Target, a type II toxin-antitoxin system RelE family toxin from unclassified Campylobacter: MQWRIDFHKEVYKEFEKIGKVDSLFIIDKLKEFEKSYSEEFEKELIKIKKIKKLKTKSNIYRLRLRTFRVLYAKNNGILRLLVVRVRHRKNAYQNLETLDNIVENFENKIEQE
Starting binder, a nanobody: QVQLAETGGGLVQPGGARTLSCAASESSIIVYNMGWYRQAPGKPRELVAEITARGVARYGDSLKGRFTISRDNAANTVNLQMNNLAPEDTALYYCNAKPILSAGDDEYWGQGTQVTVSS

The two are predicted to dock like this:
């Protein structure tokens, strides 16, 4: 079985702000992440500090890619990762609470649309 | 931090074969792209072979066909099979690990194992 990455609609706007060159870098690395993803893989990336579980109400994870931060949620039941934010490190953690509803709704999905 | 230890070096006759092994510890290689590099005296370090975390291999320009890289995630090892060795293959061979999803910042090296092909 294979995990898949989806992007929340706001993330496409974030890619536009980041610019073409950097967005292509991030997308390429997220394809690499998607192809290799398992929970064991995630645990090992946490050990080497490429990923951190954030202290938030919902279960948000942060992946480091150069100066960018990718925030994502996961749903084991449907094997999906949802990217909810992509920003430069200085702006990545603003207003995290606004993501809780998106993440909680995603975590509760039973089937992929 | 991942720690890398190479074994399998030594003296070999021309035309011979040898397998180098790189044992990783402190981290699982499943989050690393792995590689073998070599450095002969007076020359820059050069790529011999790389294998991605997903198992895709590539080789230095003149080495394809004689050398084969493989990884064993369960054993936490990476091997380099070297065939038809020649004196120009004499070098210190290094194992290398690069975290996946990297922009080329962090990488880790073993101490190297000497392969010497006698004339």
């Amino acid at each position: 079985m294979q995990w898949r990455i989806d992007f929340h609609k706001e993330v496409y706007k974030e890619f536009e702000k980041i610019g073409k060159v950097d967005s292509l870098f991030i997308i390429d690395k997220l394809k690499e992440f998607e192809k290799s993803y398992s929970e064991e893989f995630e645990k090992e990336l946490i050990k080497i500090k490429k990923i951190k579980k954030l202290k938030t109400k919902s279960n948000i994870y942060r992946l480091r890619l150069r100066t960018f931060r990718v925030l994502y949620a996961k749903n084991n039941g449907i094997l999906r990762l949802l990217v909810v934010r992509v920003r430069h490190r200085k702006n990545a953690y603003q207003n995290l609470e606004t993501l809780d509803n998106i993440v909680e709704n995603f975590e509760n999905k039973i089937e992929q649309e | 931090q991942v720690q890398l230890a190479e074994t399998g070096g030594g003296l070999v006759q021309p035309g011979g074969a040898r397998t180098l092994s790189c044992a990783a510890s402190e981290s699982s290689i499943i989050v690393y792209n792995m590689g073998w590099y070599r450095q002969a005296p007076g020359k820059p370090r050069e790529l011999v072979a790389e294998i991605t975390a997903r198992g895709v291999a590539r080789y230095g320009d003149s080495l394809k066909g004689r050398f084969t890289i493989s990884r064993d995630n369960a054993a936490n090892t990476v091997n380099l099979q070297m065939n038809n060795l020649a004196p120009e293959d004499t070098a210190l061979y290094y194992c290398n690990a690069k975290p996946i999803l990297s922009a080329g910042d962090d990488e880790y090296w073993g101490q190297g194992t000497q392969v010497t092909v006698s004339s």

Residues are numbered sequentially along each chain as shown. The binder reaches the target with its three variable loops, CDR1, CDR2 and CDR3. The site is mostly helical, and it mixes greasy residues (Phe25, Phe33, Phe41, Leu45, Ile48) with charged ones (Lys29, Glu32, Lys35, Glu40, Glu44). Leu63 adds a strand residue, while Lys50 and Arg66 sit in loops. In the starting design, CDR1 lies over Glu40, Phe41, Glu44, Leu45 and Ile48, CDR2 meets Lys35, and CDR3 covers much of the rest. Structures and rankings alike are computed: "better" and "worse" describe how good an interface looks to a model, and no experiment stands behind them.

What happens if the binder's CDR3 residue Leu101 becomes its isomer, in the mutation Leu101Ile?
Prediction: the design ranks worse than the starting one, which stays the best design so far. Leu101 packs against the target's Lys29, Glu32, Phe33 and Leu63, and its backbone hydrogen-bonds to Lys50. Ile101 keeps Glu32, Phe33 and Leu63 but loses Lys29 and the Lys50 bond. A new salt bridge from the binder's Asp106 to Lys50 does not make up for this. The two side chains are equally greasy, so shape probably matters here.

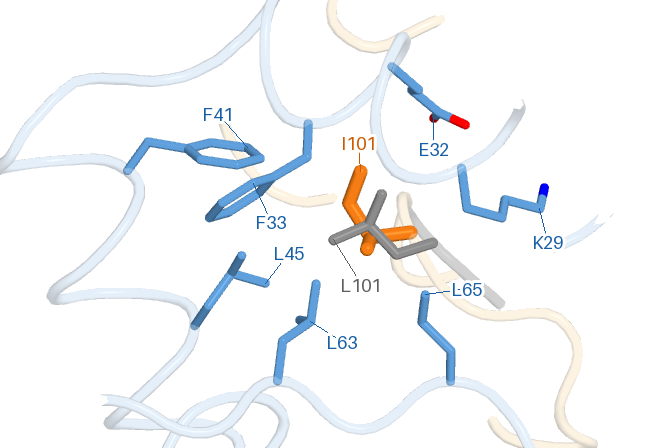
Leu101Ile, with the old side chain in gray, the new one in orange and target residues including Lys29, Glu32, Phe33 and Leu63 in blue. In every panel, a dashed line is a polar contact in that particular model; some don't hold up in repeat predictions, and the text doesn't count them.

Does the binder's CDR1 residue Tyr32 need its hydroxyl group, which Tyr32Phe removes?
Prediction: no real change, and the best design so far is kept. Tyr32 only grazes the target's Ile48, whereas Phe32 packs against it. The extra greasy contact brings no visible benefit, and the missing hydroxyl no visible cost. It seems the hydroxyl does little for this interface.

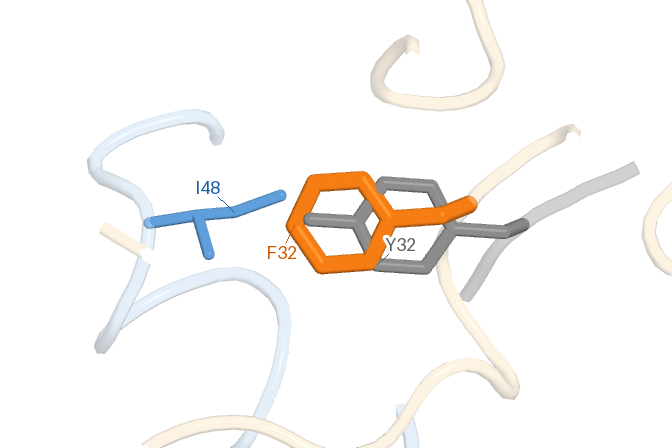
Tyr32Phe beside the target's Ile48.

What if CDR2 and CDR3 change together, with Arg54Phe + Leu101Ile?
Prediction: a large loss, so neither mutation is carried forward. Arg54 packs on the target's Lys35 and its side chain hydrogen-bonds to that residue's backbone, while Leu101 makes the contacts described above. The model finds no dependable placement for the double mutant, so there are no new contacts to read. Leu101Ile alone costs less, which suggests that Arg54Phe adds to the damage, at least in this pairing.

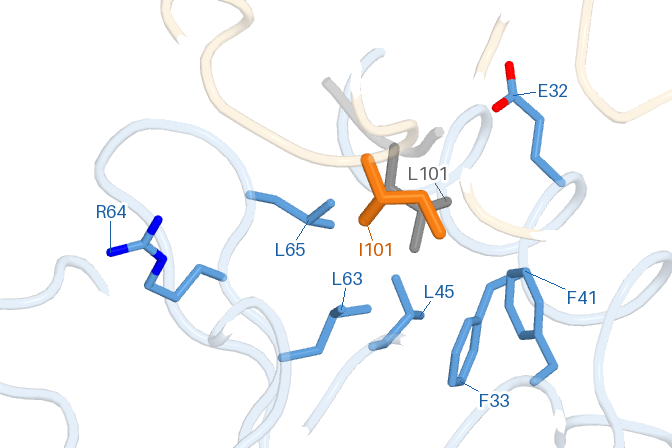
Leu101Ile from the double mutant, near the target's Glu32, Phe33, Leu45 and Leu63.

Could a large aromatic side chain serve at CDR1 position 30, through Ile30Tyr?
Prediction: the design comes out far behind, and the best design so far stands. Ile30 packs against the target's Glu40 and Glu44. With Tyr30 the binder can no longer be placed with confidence, so its contacts remain unknown. One plausible reason is size: the ring may be too bulky for this spot.

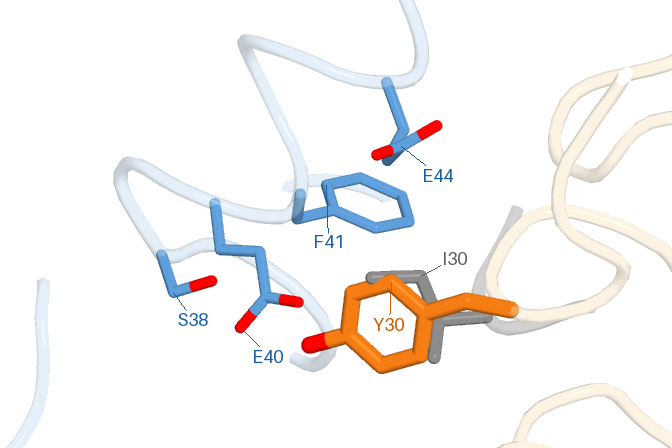
Ile30Tyr near the target's Glu40, Phe41 and Glu44.

How does Leu101 respond to a positive charge, in Leu101Lys?
Prediction: far worse, and the mutation is dropped. Leu101 sits among the target's Lys29, Glu32, Phe33 and Leu63, with a backbone hydrogen bond to Lys50. The modelled complex loses its reliable pose once lysine is there. A charged side chain is a poor match for Phe33 and Leu63, and the nearby target lysines would probably repel it.

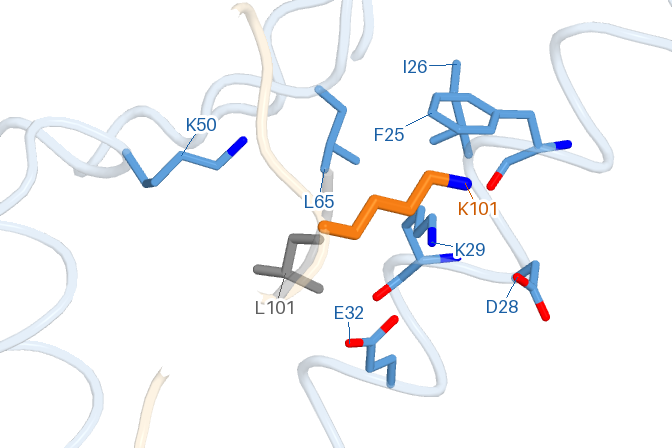
Leu101Lys laid onto the earlier design's pose, with the target's Lys29, Glu32 and Lys50 among the residues drawn.

What if Tyr32 in CDR1 shrinks to a small polar residue, with Tyr32Ser?
Prediction: a large loss, leaving the best design so far unchanged. Tyr32 has only a light touch on the target's Ile48, yet no trustworthy pose survives its replacement by serine. Phenylalanine was tolerated at this position, so the aromatic ring is probably what counts. The single weak contact does not show why the effect is so large.

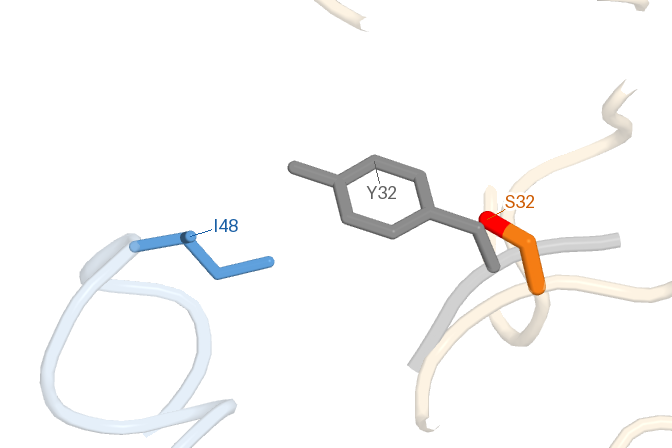
Tyr32Ser beside the target's Ile48.

Does it matter if an acidic CDR3 residue grows by one carbon, in Asp105Glu?
Prediction: a gain, and the mutation is carried forward into the new best design so far. Neither Asp105 nor Glu105 holds a steady contact with the target, and the negative charge is the same in both. The contacts therefore give no explanation for the improvement.

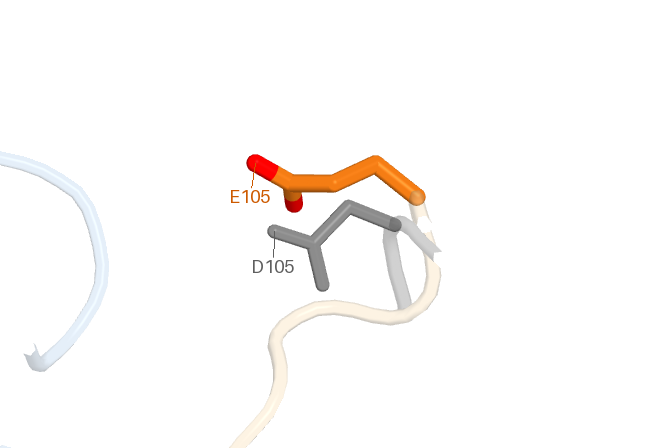
Asp105Glu, with no target residue close enough to be drawn.

Can the binder's Arg54 in CDR2 be swapped for a smaller ring, with Arg54His?
Prediction: the design ranks level with the best design so far, which is retained. Arg54 packs on the target's Lys35 and hydrogen-bonds to its backbone. His54 still packs on Lys35, and adds packing and a hydrogen bond to Ser36. One polar contact seems to stand in for another.

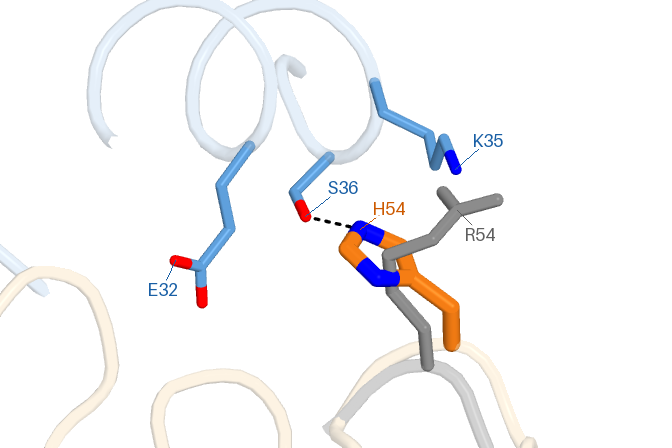
Arg54His near the target's Glu32, Lys35 and Ser36.

And what if the same residue becomes a larger aromatic one, in Arg54Tyr?
Prediction: this one ranks worse, so Arg54 stays. Tyr54 gives up the packing and hydrogen bond at the target's Lys35, and instead packs on and hydrogen-bonds to Glu32. Histidine kept its hold on Lys35 and cost nothing, so losing that contact may be what hurts here.

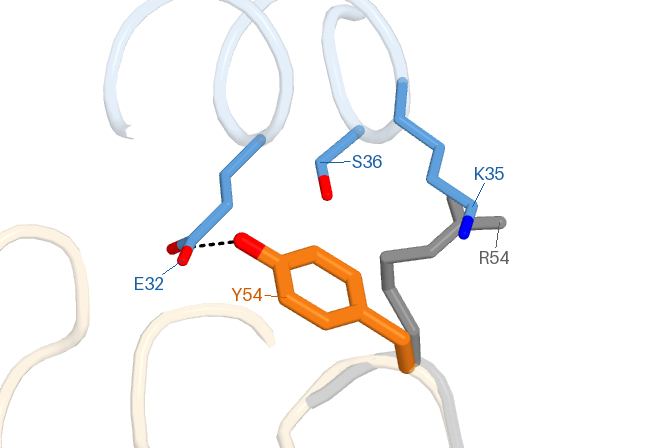
Arg54Tyr near the target's Glu32, Lys35 and Ser36.

How does the interface take a charge in CDR1 and a rigid residue in CDR3 at once, with Tyr32Arg + Leu101Pro?
Prediction: a large loss, and both mutations are discarded. Tyr32 grazes the target's Ile48, and Leu101 contributes its packing plus the backbone hydrogen bond to Lys50. The double mutant has no pose worth reading. Proline cannot donate a backbone hydrogen bond and arginine puts a charge near a greasy residue, but the pair was tried only together, so the blame cannot be divided.

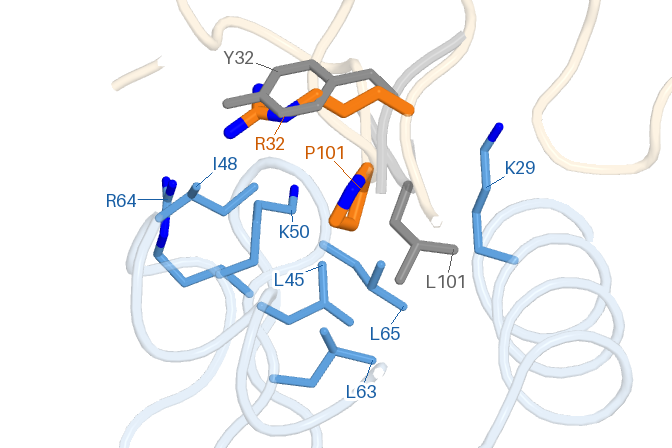
Tyr32Arg + Leu101Pro laid onto the earlier design's pose, near the target's Lys29, Ile48, Lys50 and Leu63.

Would a bigger side chain find more to hold next door, in the CDR3 mutation Ser102His?
Prediction: it comes out behind, and serine is kept. Ser102 touches the target's Lys29 and Lys50 only lightly, and His102 does just the same. The larger side chain gains nothing visible, and the contacts do not show why the ranking falls.

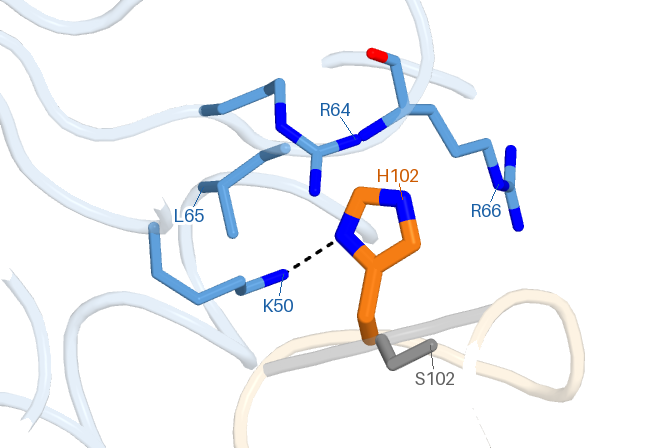
Ser102His near the target's Lys50, Arg64, Leu65 and Arg66.

What if a charge enters CDR1 while a CDR3 side chain loses one carbon, with Tyr32Lys + Ile100Val?
Prediction: far worse, with the best design so far untouched. Before the change, Tyr32 brushes the target's Ile48 and Ile100 packs on Phe41. Afterwards the model offers no placement it can stand behind. Lysine lacks the ring that position 32 seems to need, but the trial does not separate its effect from that of valine.

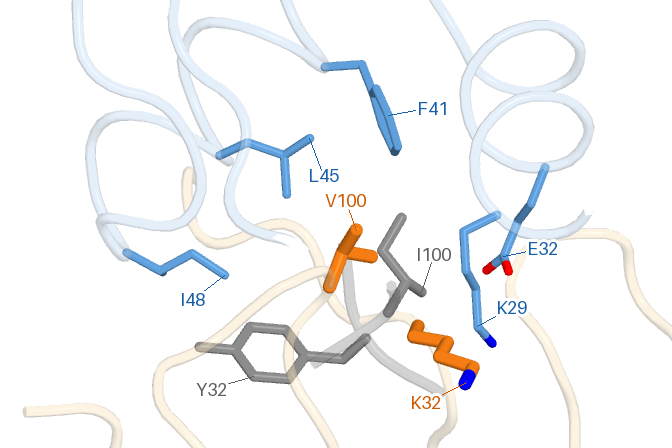
Tyr32Lys + Ile100Val laid onto the earlier design's pose, near the target's Phe41, Leu45 and Ile48.

Is there room for an aromatic ring at CDR1 position 31, in Val31Tyr?
Prediction: a large loss, and valine remains. Val31 packs against four target residues, Phe41, Glu44, Leu45 and Ile48. Tyrosine leaves the complex without a confident pose. A compact side chain surrounded by this many neighbors probably has little space to grow.

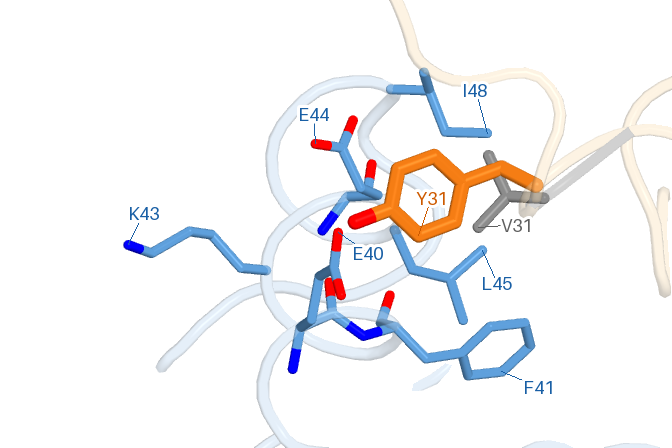
Val31Tyr laid onto the earlier design's pose, near the target's Phe41, Glu44, Leu45 and Ile48.

Since Ile30 lies beside two acidic target residues, how does Ile30His fare?
Prediction: it falls far behind the best design so far, which is kept. Ile30 packs on Glu40 and Glu44. Histidine could in principle suit such acidic neighbors, but no reliable pose emerges. Tyrosine failed here too, so this spot may not accept a polar ring.

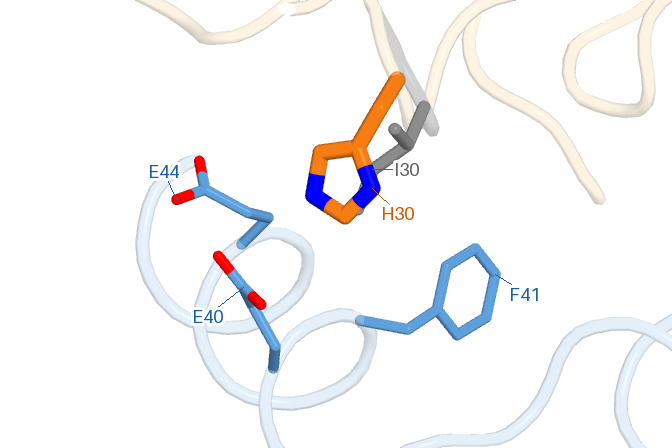
Ile30His near the target's Glu40, Phe41 and Glu44.

What does CDR3 do when a rigid residue gives way to a flexible, greasy one, in Pro99Leu?
Prediction: a large gain, and the mutation joins Asp105Glu in the new best design so far. Pro99 hardly meets the target's Ile48, while Leu99 packs firmly on both Ile48 and Lys50. Elsewhere, the binder's Ser27 gains a hydrogen bond to Glu44 and the backbone of Ser102 gains one to Lys29, although Leu101 no longer packs on Lys29. The added greasy contact with Ile48 is a likely contributor.

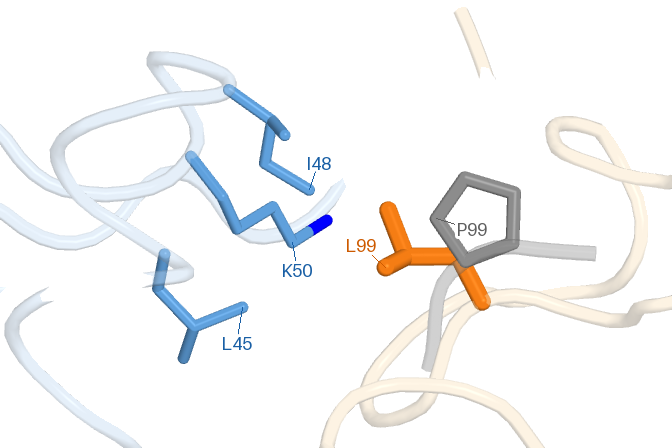
Pro99Leu near the target's Leu45, Ile48 and Lys50.

With that change in place, can Leu101 become aromatic, through Leu101Tyr?
Prediction: far worse, so leucine stays. Leu101 now packs on the target's Glu32, Phe33 and Leu63, with its backbone bonded to Lys50. Tyr101 packs on Lys29, Phe33, Phe41 and Leu65, and its side chain hydrogen-bonds to the backbone of Phe33. That is no shorter a list, but the Lys50 bond goes, Ser102 loses its backbone bond to Lys29, and Ala103 no longer packs on Phe25. The larger side chain probably disturbs its neighbors.

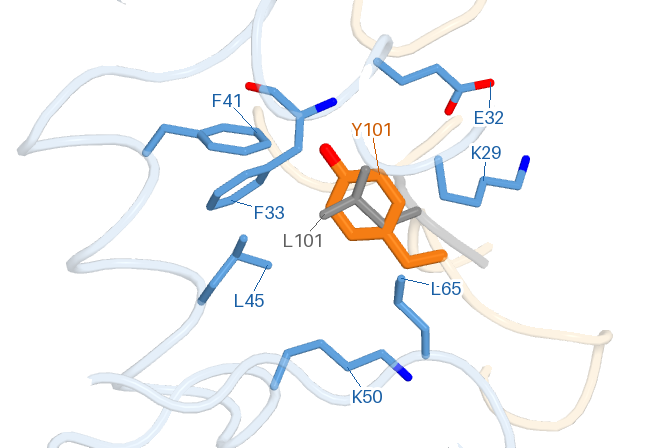
Leu101Tyr near the target's Lys29, Phe33, Phe41 and Leu65.

Does the shape of the greasy side chain at position 99 matter, as Leu99Ile asks?
Prediction: the design ranks worse, and Leu99 is kept. Ile99 still packs on the target's Ile48 and Lys50, and the binder's Val31 gains contact with Ile48. However, Ser27 and the backbone of Ser28 both lose their hydrogen bonds to Glu44. Greasiness is the same in the two residues, so the branched shape may fit less well.

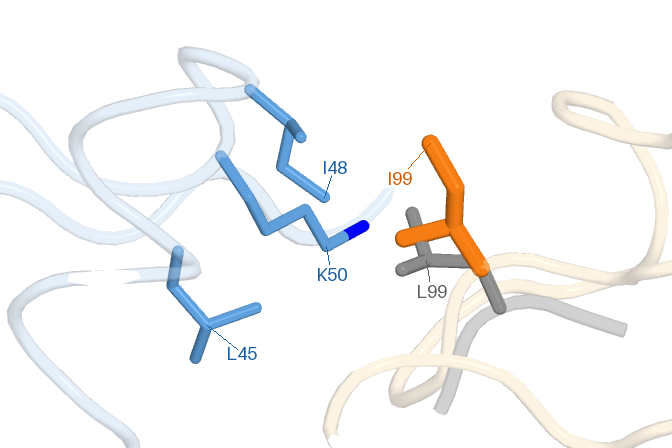
Leu99Ile near the target's Leu45, Ile48 and Lys50.

What if CDR1 gains a negative charge while CDR3 swaps one greasy isomer for another, with Ser27Asp + Ile100Leu?
Prediction: a gain, and both mutations are carried forward into the new best design so far. Asp27 gives up serine's hydrogen bond to the target's Glu44 and merely brushes Ile48. Leu100 keeps Phe41 and adds packing on Glu32, and the backbone of Leu101 gains a hydrogen bond to Glu32. The backbone bond from Ser28 to Glu44 is lost. The new contacts lie in CDR3, but neither mutation was tried alone, so the credit stays shared.

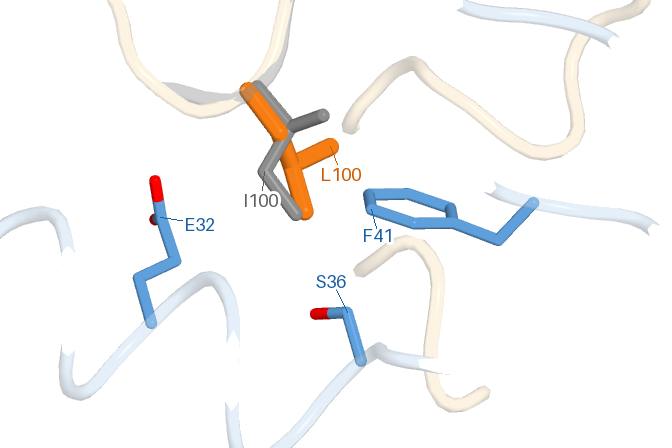
Ile100Leu from the double mutant, near the target's Glu32, Ser36 and Phe41.

If Val31 cannot grow, can it shrink, in Val31Ala?
Prediction: a large loss, and the best design so far keeps its valine. Val31 packs on the target's Phe41, Glu44 and Leu45, but Ala31 reaches only Phe41. The backbone of Ser28 regains a hydrogen bond to Glu44, while Asp27 now sits close to that residue's like charge. The smaller side chain probably leaves too little greasy contact.

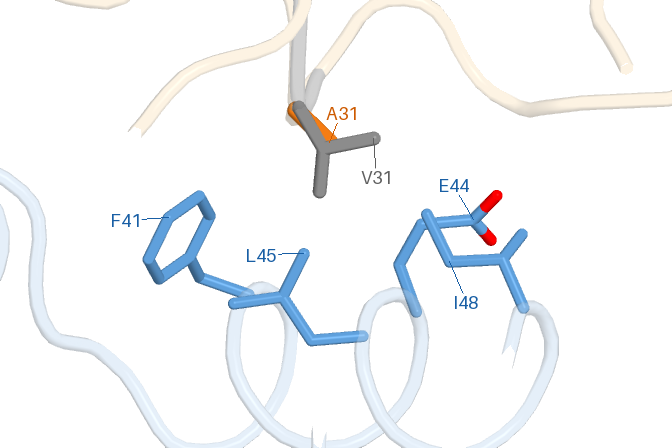
Val31Ala near the target's Phe41, Glu44, Leu45 and Ile48.

The overall best design therefore carries Ser27Asp, Pro99Leu, Ile100Leu and Asp105Glu, and it is predicted to be far better than the starting one, with a confidently modelled interface.
Final binder: QVQLAETGGGLVQPGGARTLSCAASEDSIIVYNMGWYRQAPGKPRELVAEITARGVARYGDSLKGRFTISRDNAANTVNLQMNNLAPEDTALYYCNAKLLLSAGEDEYWGQGTQVTVSS

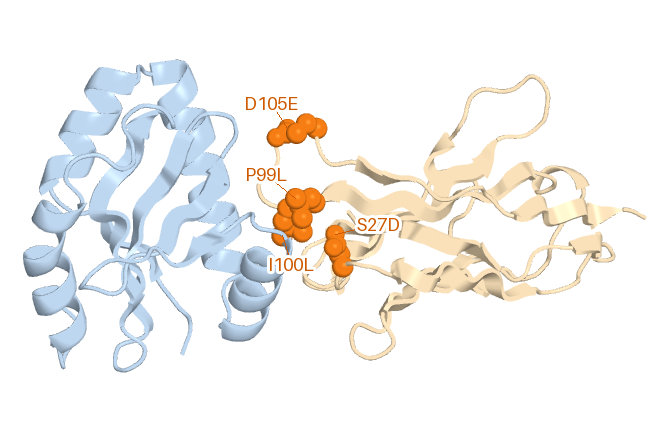
The whole final complex, with the target in pale blue, the binder in pale orange and the side chains that differ from the start as orange spheres.

What does this target want from a binder? The predictions favor a greasy CDR3 with the right shapes. Leucine at 101, against the target's Glu32, Phe33 and Leu63, outranks isoleucine, lysine and tyrosine, and proline failed there alongside another mutation. Leucine at 99, against Ile48, beats both proline and isoleucine. Leucine at 100, against Phe41 and Glu32, looks favorable, though it was tested only together with Ser27Asp. Small residues follow: Ser102 outranks histidine, and Ala103, never varied, rests on Phe25 and Arg66.

In CDR1, the predictions favor valine at 31, since both alanine and tyrosine cost a great deal, and isoleucine at 30 rather than tyrosine or histidine. Position 32 appears to want an aromatic ring, with or without a hydroxyl. In CDR2, position 54 does best with a side chain that stays on Lys35, as arginine and histidine do.

What to avoid is a charge in place of Leu101, a ring at 30 or 31, and the loss of the ring at 32. Two points stay open: why Glu105 helps without touching the target, and whether Asp27 helps at all, given that the target's Glu44 is nearby.